Side-chain recognition between a minibinder and a glutathione transferase

The target is a glutathione transferase from Pseudomonadota, or possibly one domain of it. Its binding site is built largely from loops, with contributions from helices and a strand, and mixes nonpolar side chains with polar and charged groups.

Target sequence: MKLYKVALAPNPTKVMLYIAERAELGTDMGIEQVTVNTVKGHHKEPEHLIRNPFGTVPALELDDGTFIKESLAIIMFLEHKFPNKALITGTPEARGHAIDIERIVDLRIAGPMGGYGHATNSPLGYPADPERAESLKENMQTPLNHLEELLKDKRPLLTGDQISLADCTLQASLQFIRFVEADVLGDRPLLRAWDQRYRERPAAQAVLKW

Starting binder, 76 residues: MKRIKEALKKVLPPEEVKLYIRKATNLQIMAIQGAPAAPEFKREYDELLANPKAPEAYKDKLREVYEKFKDNLEKQ

Predicted starting complex, target first:
């Protein structure tokens, strides 16, 4: 299998963190990682559009020559293909809560963080948009407060004692925010401590470049 | 990048400041991508270092990027 990816971008970084965390648990998935030069627009070229018609990364090429494009769908496919020491485990309730936290992070935090980075200091050269930046920052307050509240029970990671998809999703977005020289965590000391702990993990040190 | 933005503003008009920030950002992204982007990185890097319009603070930032990621740019 081949993962088409780029460093720094949140969605491919989420998948790379997941793969690295599974490797730290002893699961080698045998995935070749192929860099797509997005600075030169290779993600918009016909060669890549047959992998991902939306012109984005990631894309996972399966052994049958088909492609999975959505970062969560890639991870769920890998969870099913390599079930031993998978990250989504336990009772239906435990699995449901783990996925719930990841969807909250992705849809309510990571998505707005991407928009906020482009509205303030886009690496793609988009014009600044201070009104949009402020609106996106305001929209993130409730879900960020929710995560800060979850951490008050002194859990080391977002879903408890074990590494989760939500940890990968949030850290992938925080790397992008660091790259654009922004800070969205505000006065949330538990989330800041979580960020520092996660970045010290071997998987994070192997994947994060910022 | 905030500190080099101030240095660029002192010597360049606003549209050129945006262009030079974008060029520095693109170099950082290419350096992080590593060997696949190394030919484009080298060409753009050498051009910007030779550019007499670019202030030394800007060139110093580009050199910091190269030094930070030089091993990554040289790997297979």
């Amino acid at each position: 299998m081949k993962l088409y990816k780029v460093a720094l971008a949140p969605n491919p970084t989420k998948v790379m963190l997941y793969i690295a965390e599974r490797a730290e648990l002893g699961t080698d998935m045998g995935i070749e990682q192929v860099t797509v030069n997005t600075v030169k627009g290779h993600h918009k070229e016909p060669e890549h559009l047959i992998r991902n018609p939306f012109g984005t990364v990631p894309a996972l090429e399966l052994d049958d020559g088909t492609f999975i494009k959505e970062s969560l769908a890639i991870i769920m496919f890998l969870e099913h293909k390599f079930p031993n020491k998978a990250l989504i485990t336990g009772t239906p309730e435990a699995r449901g809560h783990a996925i719930d936290i990841e969807r909250i992070v992705d849809l309510r935090i990571a998505g707005p963080m991407g928009g906020y980075g482009h509205a303030t200091n886009s690496p793609l050269g988009y014009p600044a948009d201070p009104e949009r930046a402020e609106s996106l920052k305001e929209n993130m307050q409730t879900p960020l407060n929710h995560l800060e509240e979850l951490l008050k029970d002194k859990r080391p990671l977002l879903t408890g004692d074990q590494i989760s998809l939500a940890d990968c999703t949030l850290q992938a977005s925080l790397q992008f925010i660091r790259f654009v020289e922004a800070d969205v965590l505000g006065d949330r000391p538990l989330l800041r401590a979580w960020d520092q702990r996660y970045r010290e993990r071997p998987a994070a040190q192997a994947v994060l470049k910022w | 990048m905030k500190r080099i933005k101030e240095a660029l503003k002192k010597v360049l008009p606003p549209e050129e400041v945006k262009l030079y920030i974008r060029k520095a950002t693109n170099l950082q992204i290419m350096a992080i991508q590593g060997a696949p982007a190394a030919p484009e990185f080298k060409r753009e890097y050498d051009e910007l270092l030779a550019n007499p319009k670019a202030p030394e603070a800007y060139k110093d930032k580009l050199r910091e990027v190269y030094e930070k990621f030089k091993d990554n740019l040289e790997k297979q």

All structures and binding effects described here are computed predictions rather than measurements.

The starting binder engages the site mainly through its second helix. Its Thr25, Gln28, Ile29 and Ile32 gather around target Phe179, while its Asn26, Ile29 and Met30 lie against target Val39. From the fourth helix, binder Phe69 reaches target Trp210.

1. The first candidate combines K18S, in the second helix, with A54L, in a loop. Neither original residue has a lasting contact with the target. Carrying both mutations, the binder is predicted to bind far better than the starting design. Ser18 rests against target Gly125 and hydrogen-bonds to its backbone. The pose shifts, bringing binder Met1 onto target Asn121, Pro123 and Phe179 and taking binder Ile29 off Phe179. A short hydroxyl side chain plausibly suits a close approach to a glycine, whose backbone is exposed. Leu54 makes no steady contact, but the effects of the two mutations are not separated. Both are carried forward in the running best.

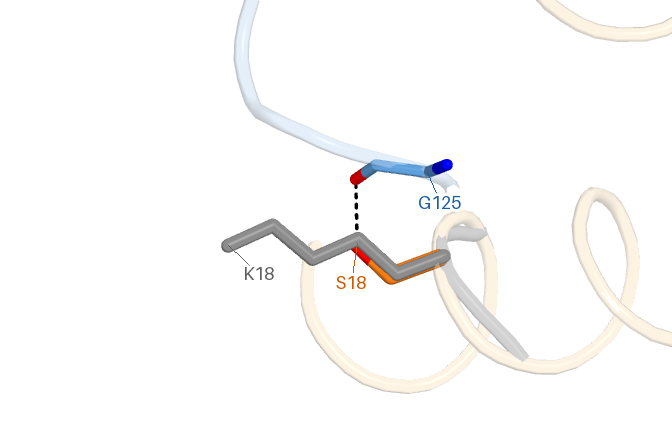
K18S beside target Gly125, with the old binder laid onto the new pose, the old side chain gray, the new one orange and the target blue. These views use one predicted model apiece and draw its polar contacts as dashes; the text goes by what most predictions agree on, which may be fewer bonds.

2. T25F replaces a second-helix threonine that touches target Pro123 and Phe179 and hydrogen-bonds to the Pro123 backbone. Here is what the mutation does to this binder: it lowers predicted affinity. The ring reaches target Ser122 and Val180 as well, but the hydrogen bond disappears, and binder Met1 loses target Asn121, Pro123 and Phe179. The larger residue probably competes with the methionine for the same surface. Thr25 stays.

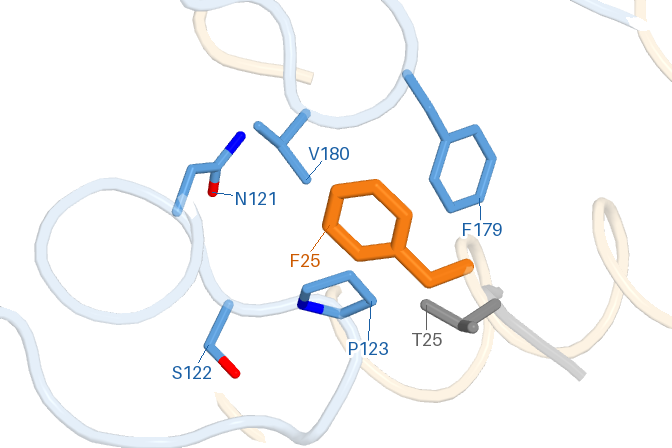
T25F with target Ser122, Pro123, Phe179 and Val180.

3. I21V removes one carbon from a second-helix residue lying against target Pro123 and Gly125. What it produces in the model is essentially unaltered binding. Valine keeps both contacts, so the extra carbon appears dispensable. Binder Met1 slips away from target Asn121 and Pro123 at no evident cost. The running best retains Ile21.

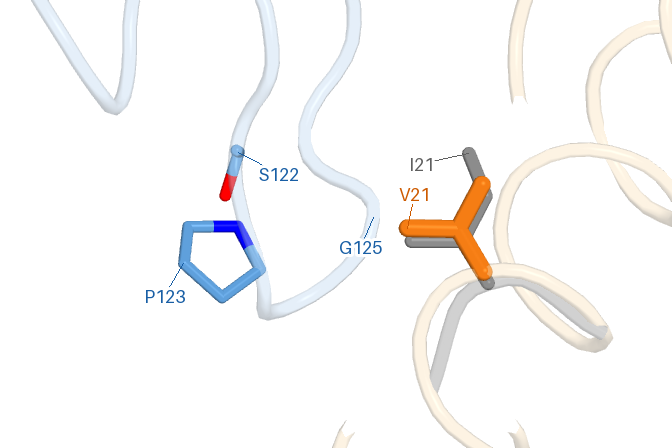
I21V with target Ser122, Pro123 and Gly125.

4. M1N changes the binder's first residue, which nestles among target Asn121, Pro123, Phe179 and Val180 while its backbone hydrogen-bonds to Glu181. Carrying M1N, the binder is expected to bind worse than the running best. Of these contacts, only the backbone bond survives, and binder Arg3 and Lys5 also lose hydrogen bonds to the target. Asparagine seems too short and polar for this largely nonpolar patch, whose occupation may steady the start of the first helix. The mutation is dropped.

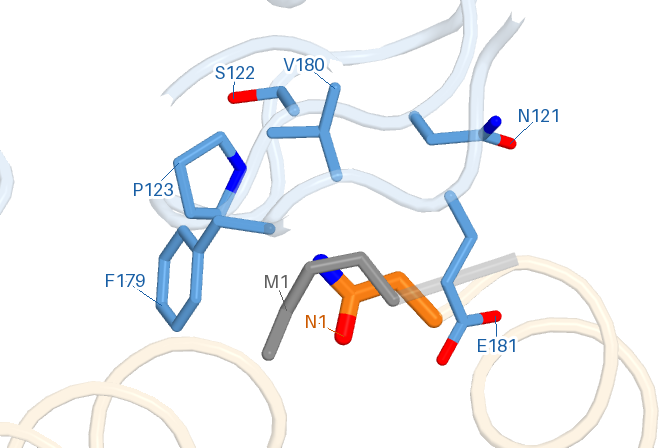
M1N with target Asn121, Pro123, Phe179, Val180 and Glu181.

5. K5H and S18E come together. Binder Lys5, in the first helix, hydrogen-bonds to target Asn121 and the Thr120 backbone, while binder Ser18 bonds to the backbone of target Gly125. The pair's effect is to lower computed affinity sharply. Neither new residue holds a steady contact, and the pose shifts. Binder Gln33 gains target Val6 and Ala7, but binder Met1 leaves target Asn121, Pro123 and Phe179. Losing both attachments to one target loop is a likely cause, though the blame cannot be divided. Neither mutation is kept.

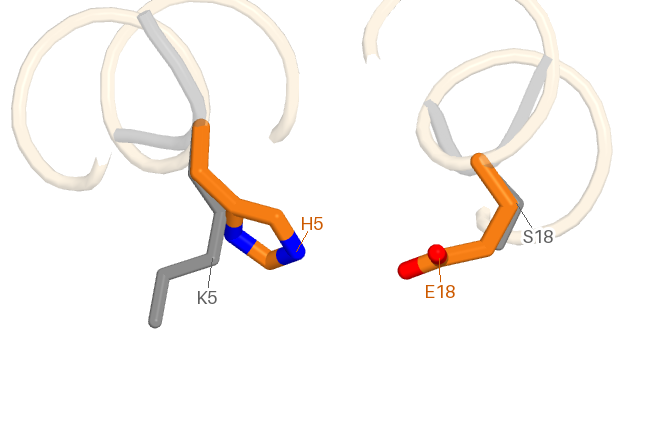
K5H and S18E, with the old binder laid onto the new pose and no target residue near enough to be drawn.

6. M1R puts a long, charged side chain in place of the methionine lying on target Asn121, Pro123, Phe179 and Val180. What it produces is weaker predicted binding. Arginine only grazes those residues and target Glu181, despite the latter's opposite charge, and binder Lys2, Arg3 and Lys5 lose contacts too. Length alone is apparently insufficient, and as with asparagine, a polar end seems ill suited to the patch. Met1 stays.

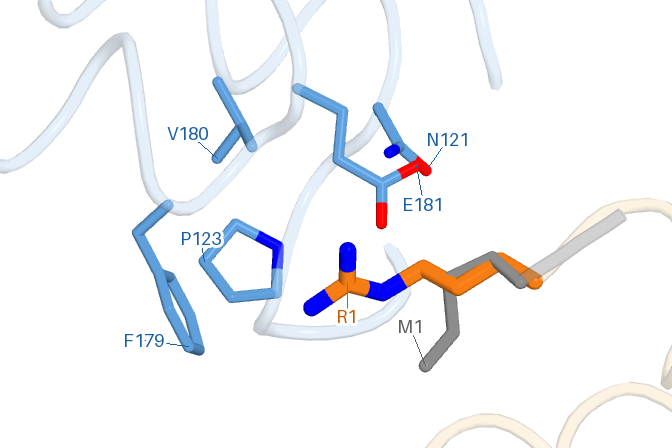
M1R with target Asn121, Pro123, Phe179, Val180 and Glu181, the old binder laid onto the new pose.

7. K5Y exchanges the lysine that hydrogen-bonds to target Asn121 and the Thr120 backbone for a tyrosine. Carrying K5Y, the binder is predicted to bind far better than the running best. Tyr5 lies against target Asn121 and Ser122 and hydrogen-bonds to the Ser122 backbone. The backbones of binder Met1 and Lys2 gain bonds to target Phe179 and Glu181, respectively, although binder Met30 and Ile32 give up some packing. Tyrosine probably succeeds by combining a broad ring with a far-reaching hydroxyl, a combination that neither lysine nor histidine offers. K5Y joins the running best.

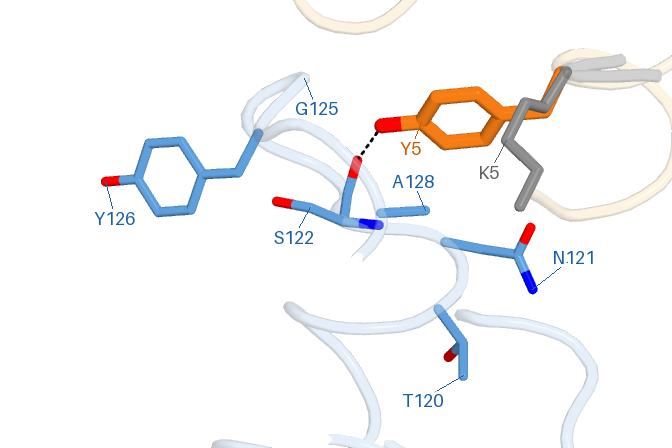
K5Y with target Thr120, Asn121, Ser122, Gly125 and Tyr126.

8. R22F alters a second-helix arginine that leans on target Leu124. Here is what it does to the binder: it reduces modelled affinity. Phenylalanine touches the same leucine and finds no new partner, while binder Ile29 loses target Val39. A ring beside a leucine looks chemically reasonable, and the contacts do not clearly explain the decline. Arg22 is retained.

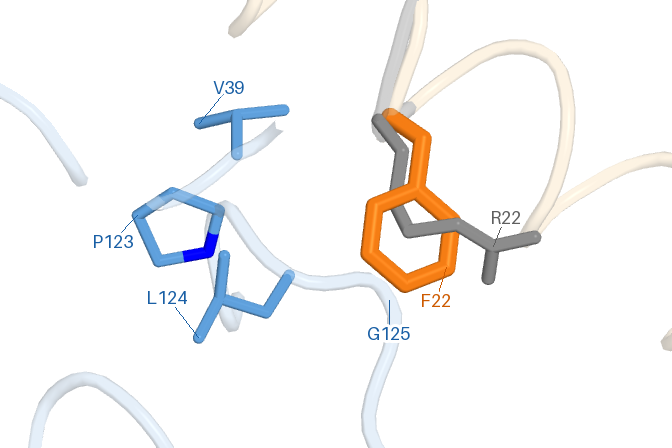
R22F with target Val39, Pro123, Leu124 and Gly125.

9. Q28V replaces a second-helix glutamine that touches target Phe179 and hydrogen-bonds to Trp210. What it produces, where the target is concerned, is tighter predicted binding. Valine gives up the hydrogen bond and sits against both aromatic residues, and binder Lys61 gains a salt bridge to target Glu181. A compact, branched side chain probably fits these rings better than a long, flexible amide. Q28V is carried forward.

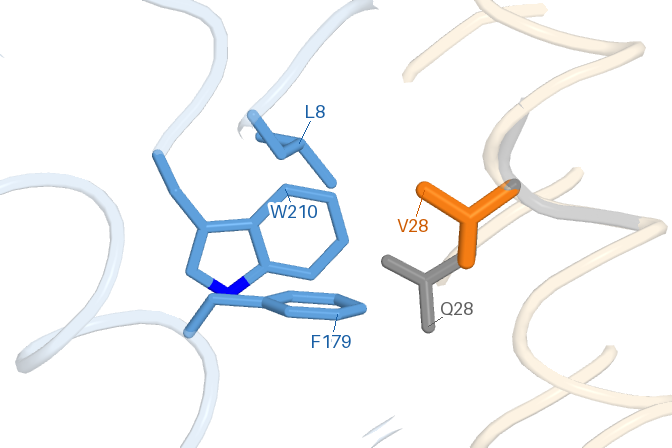
Q28V with target Leu8, Phe179 and Trp210.

10. V28T swaps a methyl group for a hydroxyl on the valine now touching target Phe179 and Trp210. Carrying it, the binder is expected to bind much like the running best. Threonine, nearly the same shape, preserves both contacts. This suggests that size and branching matter more here than strictly nonpolar character. Val28 remains.

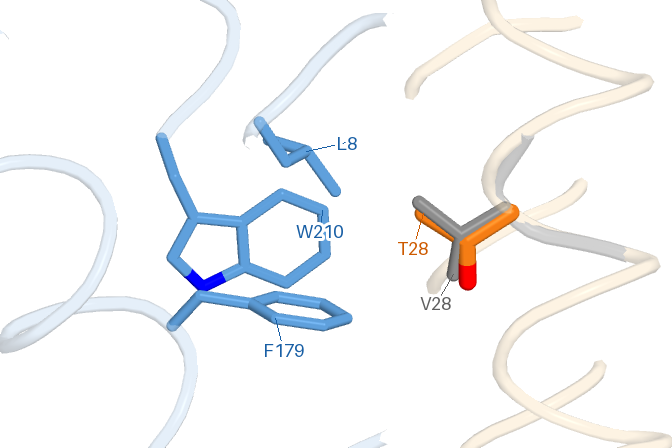
V28T with target Leu8, Phe179 and Trp210.

11. M1I and K2Y alter the binder's amino terminus together. Met1 contacts target Pro123, Phe179 and Val180, with backbone hydrogen bonds to Phe179 and Glu181, and Lys2 lies against target Asn121 and Glu181. Their joint effect is to lower predicted affinity. Ile1 trades target Pro123 for Asn121 and loses the backbone bond to Phe179. Tyr2 keeps the lysine's partners and adds a backbone bond to Glu181, while binder Tyr5 loses its packing against target Ser122. Branched isoleucine may fit less well than flexible methionine, but its role is not isolated. Both mutations are set aside.

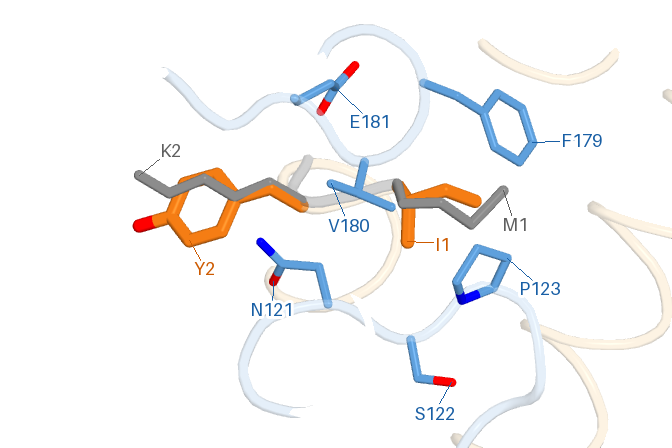
M1I and K2Y with target Asn121, Pro123, Phe179, Val180 and Glu181.

12. Q33S shortens a second-helix glutamine that touches Thr35, on a strand of the target. What results is about the same computed binding. Serine scarcely reaches the threonine, which implies that the original contact contributes little. The running best keeps Gln33.

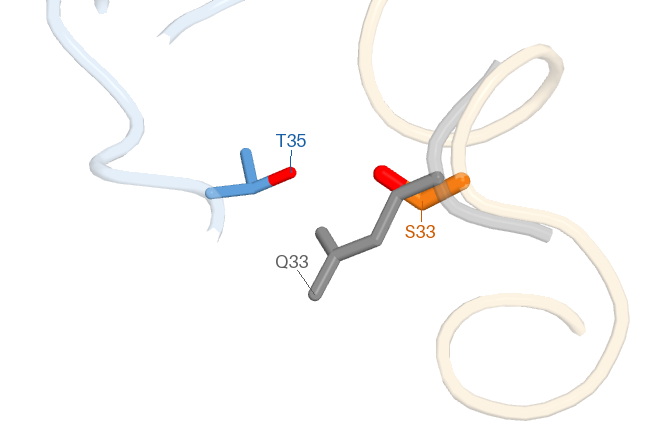
Q33S beside target Thr35.

13. K2N is paired with I29L. Binder Lys2 touches target Asn121 and Glu181, and binder Ile29, in the second helix, touches target Val6. Carrying both mutations, the binder is predicted to bind worse than the running best. Leu29 adds target Ala7 and Val39, but Asn2 keeps only Asn121. Binder Met1 also loses target Pro123 and Phe179, including the backbone bond to the latter. Loosening at the terminus may outweigh the added packing, though either mutation could be responsible. Neither is kept.

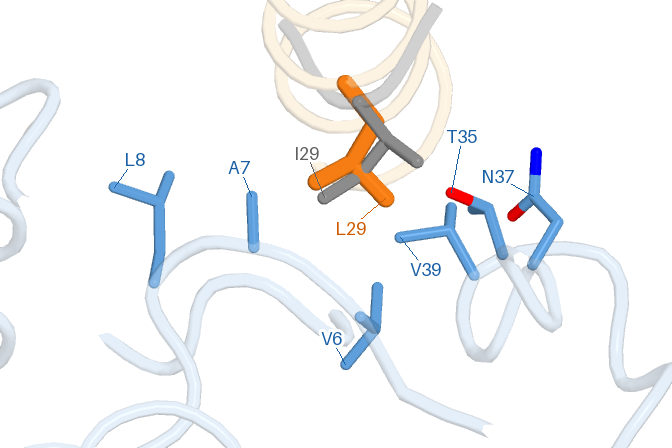
I29L with target Val6, Ala7, Leu8 and Val39.

14. Q33E places a negative charge where glutamine rests against target Thr35. Here is what it does to this binder: it leaves modelled affinity about unchanged. Glutamate keeps the contact and adds a hydrogen bond to the threonine, perhaps merely replacing bonds to water. Together with the serine variant, this points to a tolerant position. Gln33 stays.

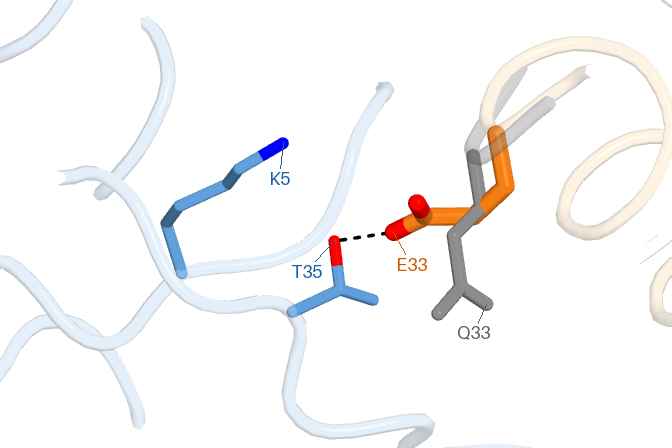
Q33E with the target's Lys5 and Thr35.

15. S18Y and T25L replace two small hydroxyl residues of the second helix. Ser18 hydrogen-bonds to the backbone of target Gly125, and Thr25 bonds to that of target Pro123 while also touching Val39. What the pair produces is far weaker predicted binding. Tyr18 still touches Gly125 and Leu25 spreads onto target Leu124 and Phe179, but both hydrogen bonds vanish. Binder Met1 and Arg3 lose backbone bonds, and binder Lys61 loses its salt bridge. Extra bulk seems a poor substitute for close polar contacts with this loop, although each mutation's share is unknown. The running best is unchanged.

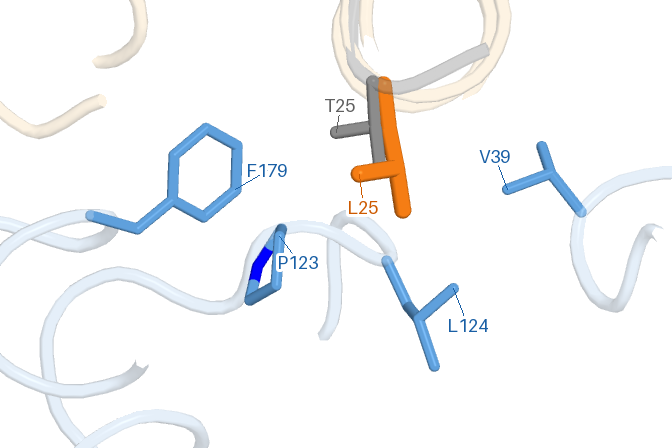
T25L with target Val39, Pro123, Leu124 and Phe179.

The best design overall is candidate 9, which carries K5Y, K18S, Q28V and A54L. It is predicted to bind far better than the starting design, and its interface is modelled with confidence.

Final binder: MKRIYEALKKVLPPEEVSLYIRKATNLVIMAIQGAPAAPEFKREYDELLANPKLPEAYKDKLREVYEKFKDNLEKQ

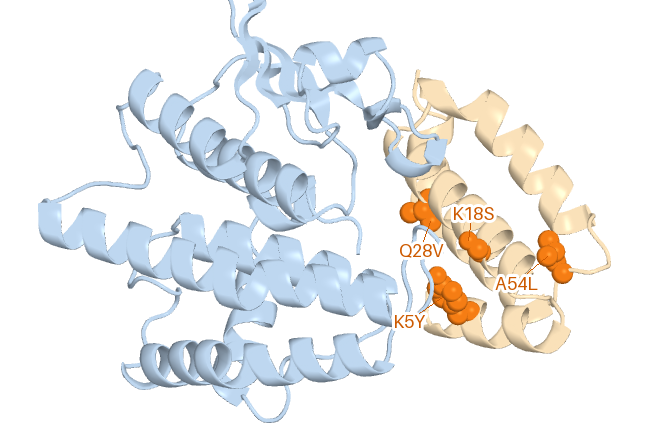
The whole final complex, with the target pale blue, the binder pale orange and the side chains that differ from the start as orange spheres.

The predictions favor a binder that follows the target loop from Asn121 to Gly125 and hydrogen-bonds to its backbone, using tyrosine at binder position 5 and small hydroxyl residues at 18 and 25. The evidence for Ser18 comes only from paired mutations. They also favor methionine at position 1, against target Pro123, Phe179 and Val180, and a compact branched residue, valine or threonine, at 28, against target Phe179 and Trp210. Binder Asn26, Ile32 and Phe69, and salt bridges from binder Glu40 and Lys61, add to the modelled interface, but their importance is untested.

Binder position 21 accepts isoleucine or valine, and 33 accepts glutamine, serine or glutamate. The predictions argue against polar or charged replacements for Met1, phenylalanine at 22, bulky nonpolar residues at 25 and probably large residues at 18. They also disfavor extra packing along the second helix when it comes at the expense of the loop hydrogen bonds or the fit of the binder's amino terminus.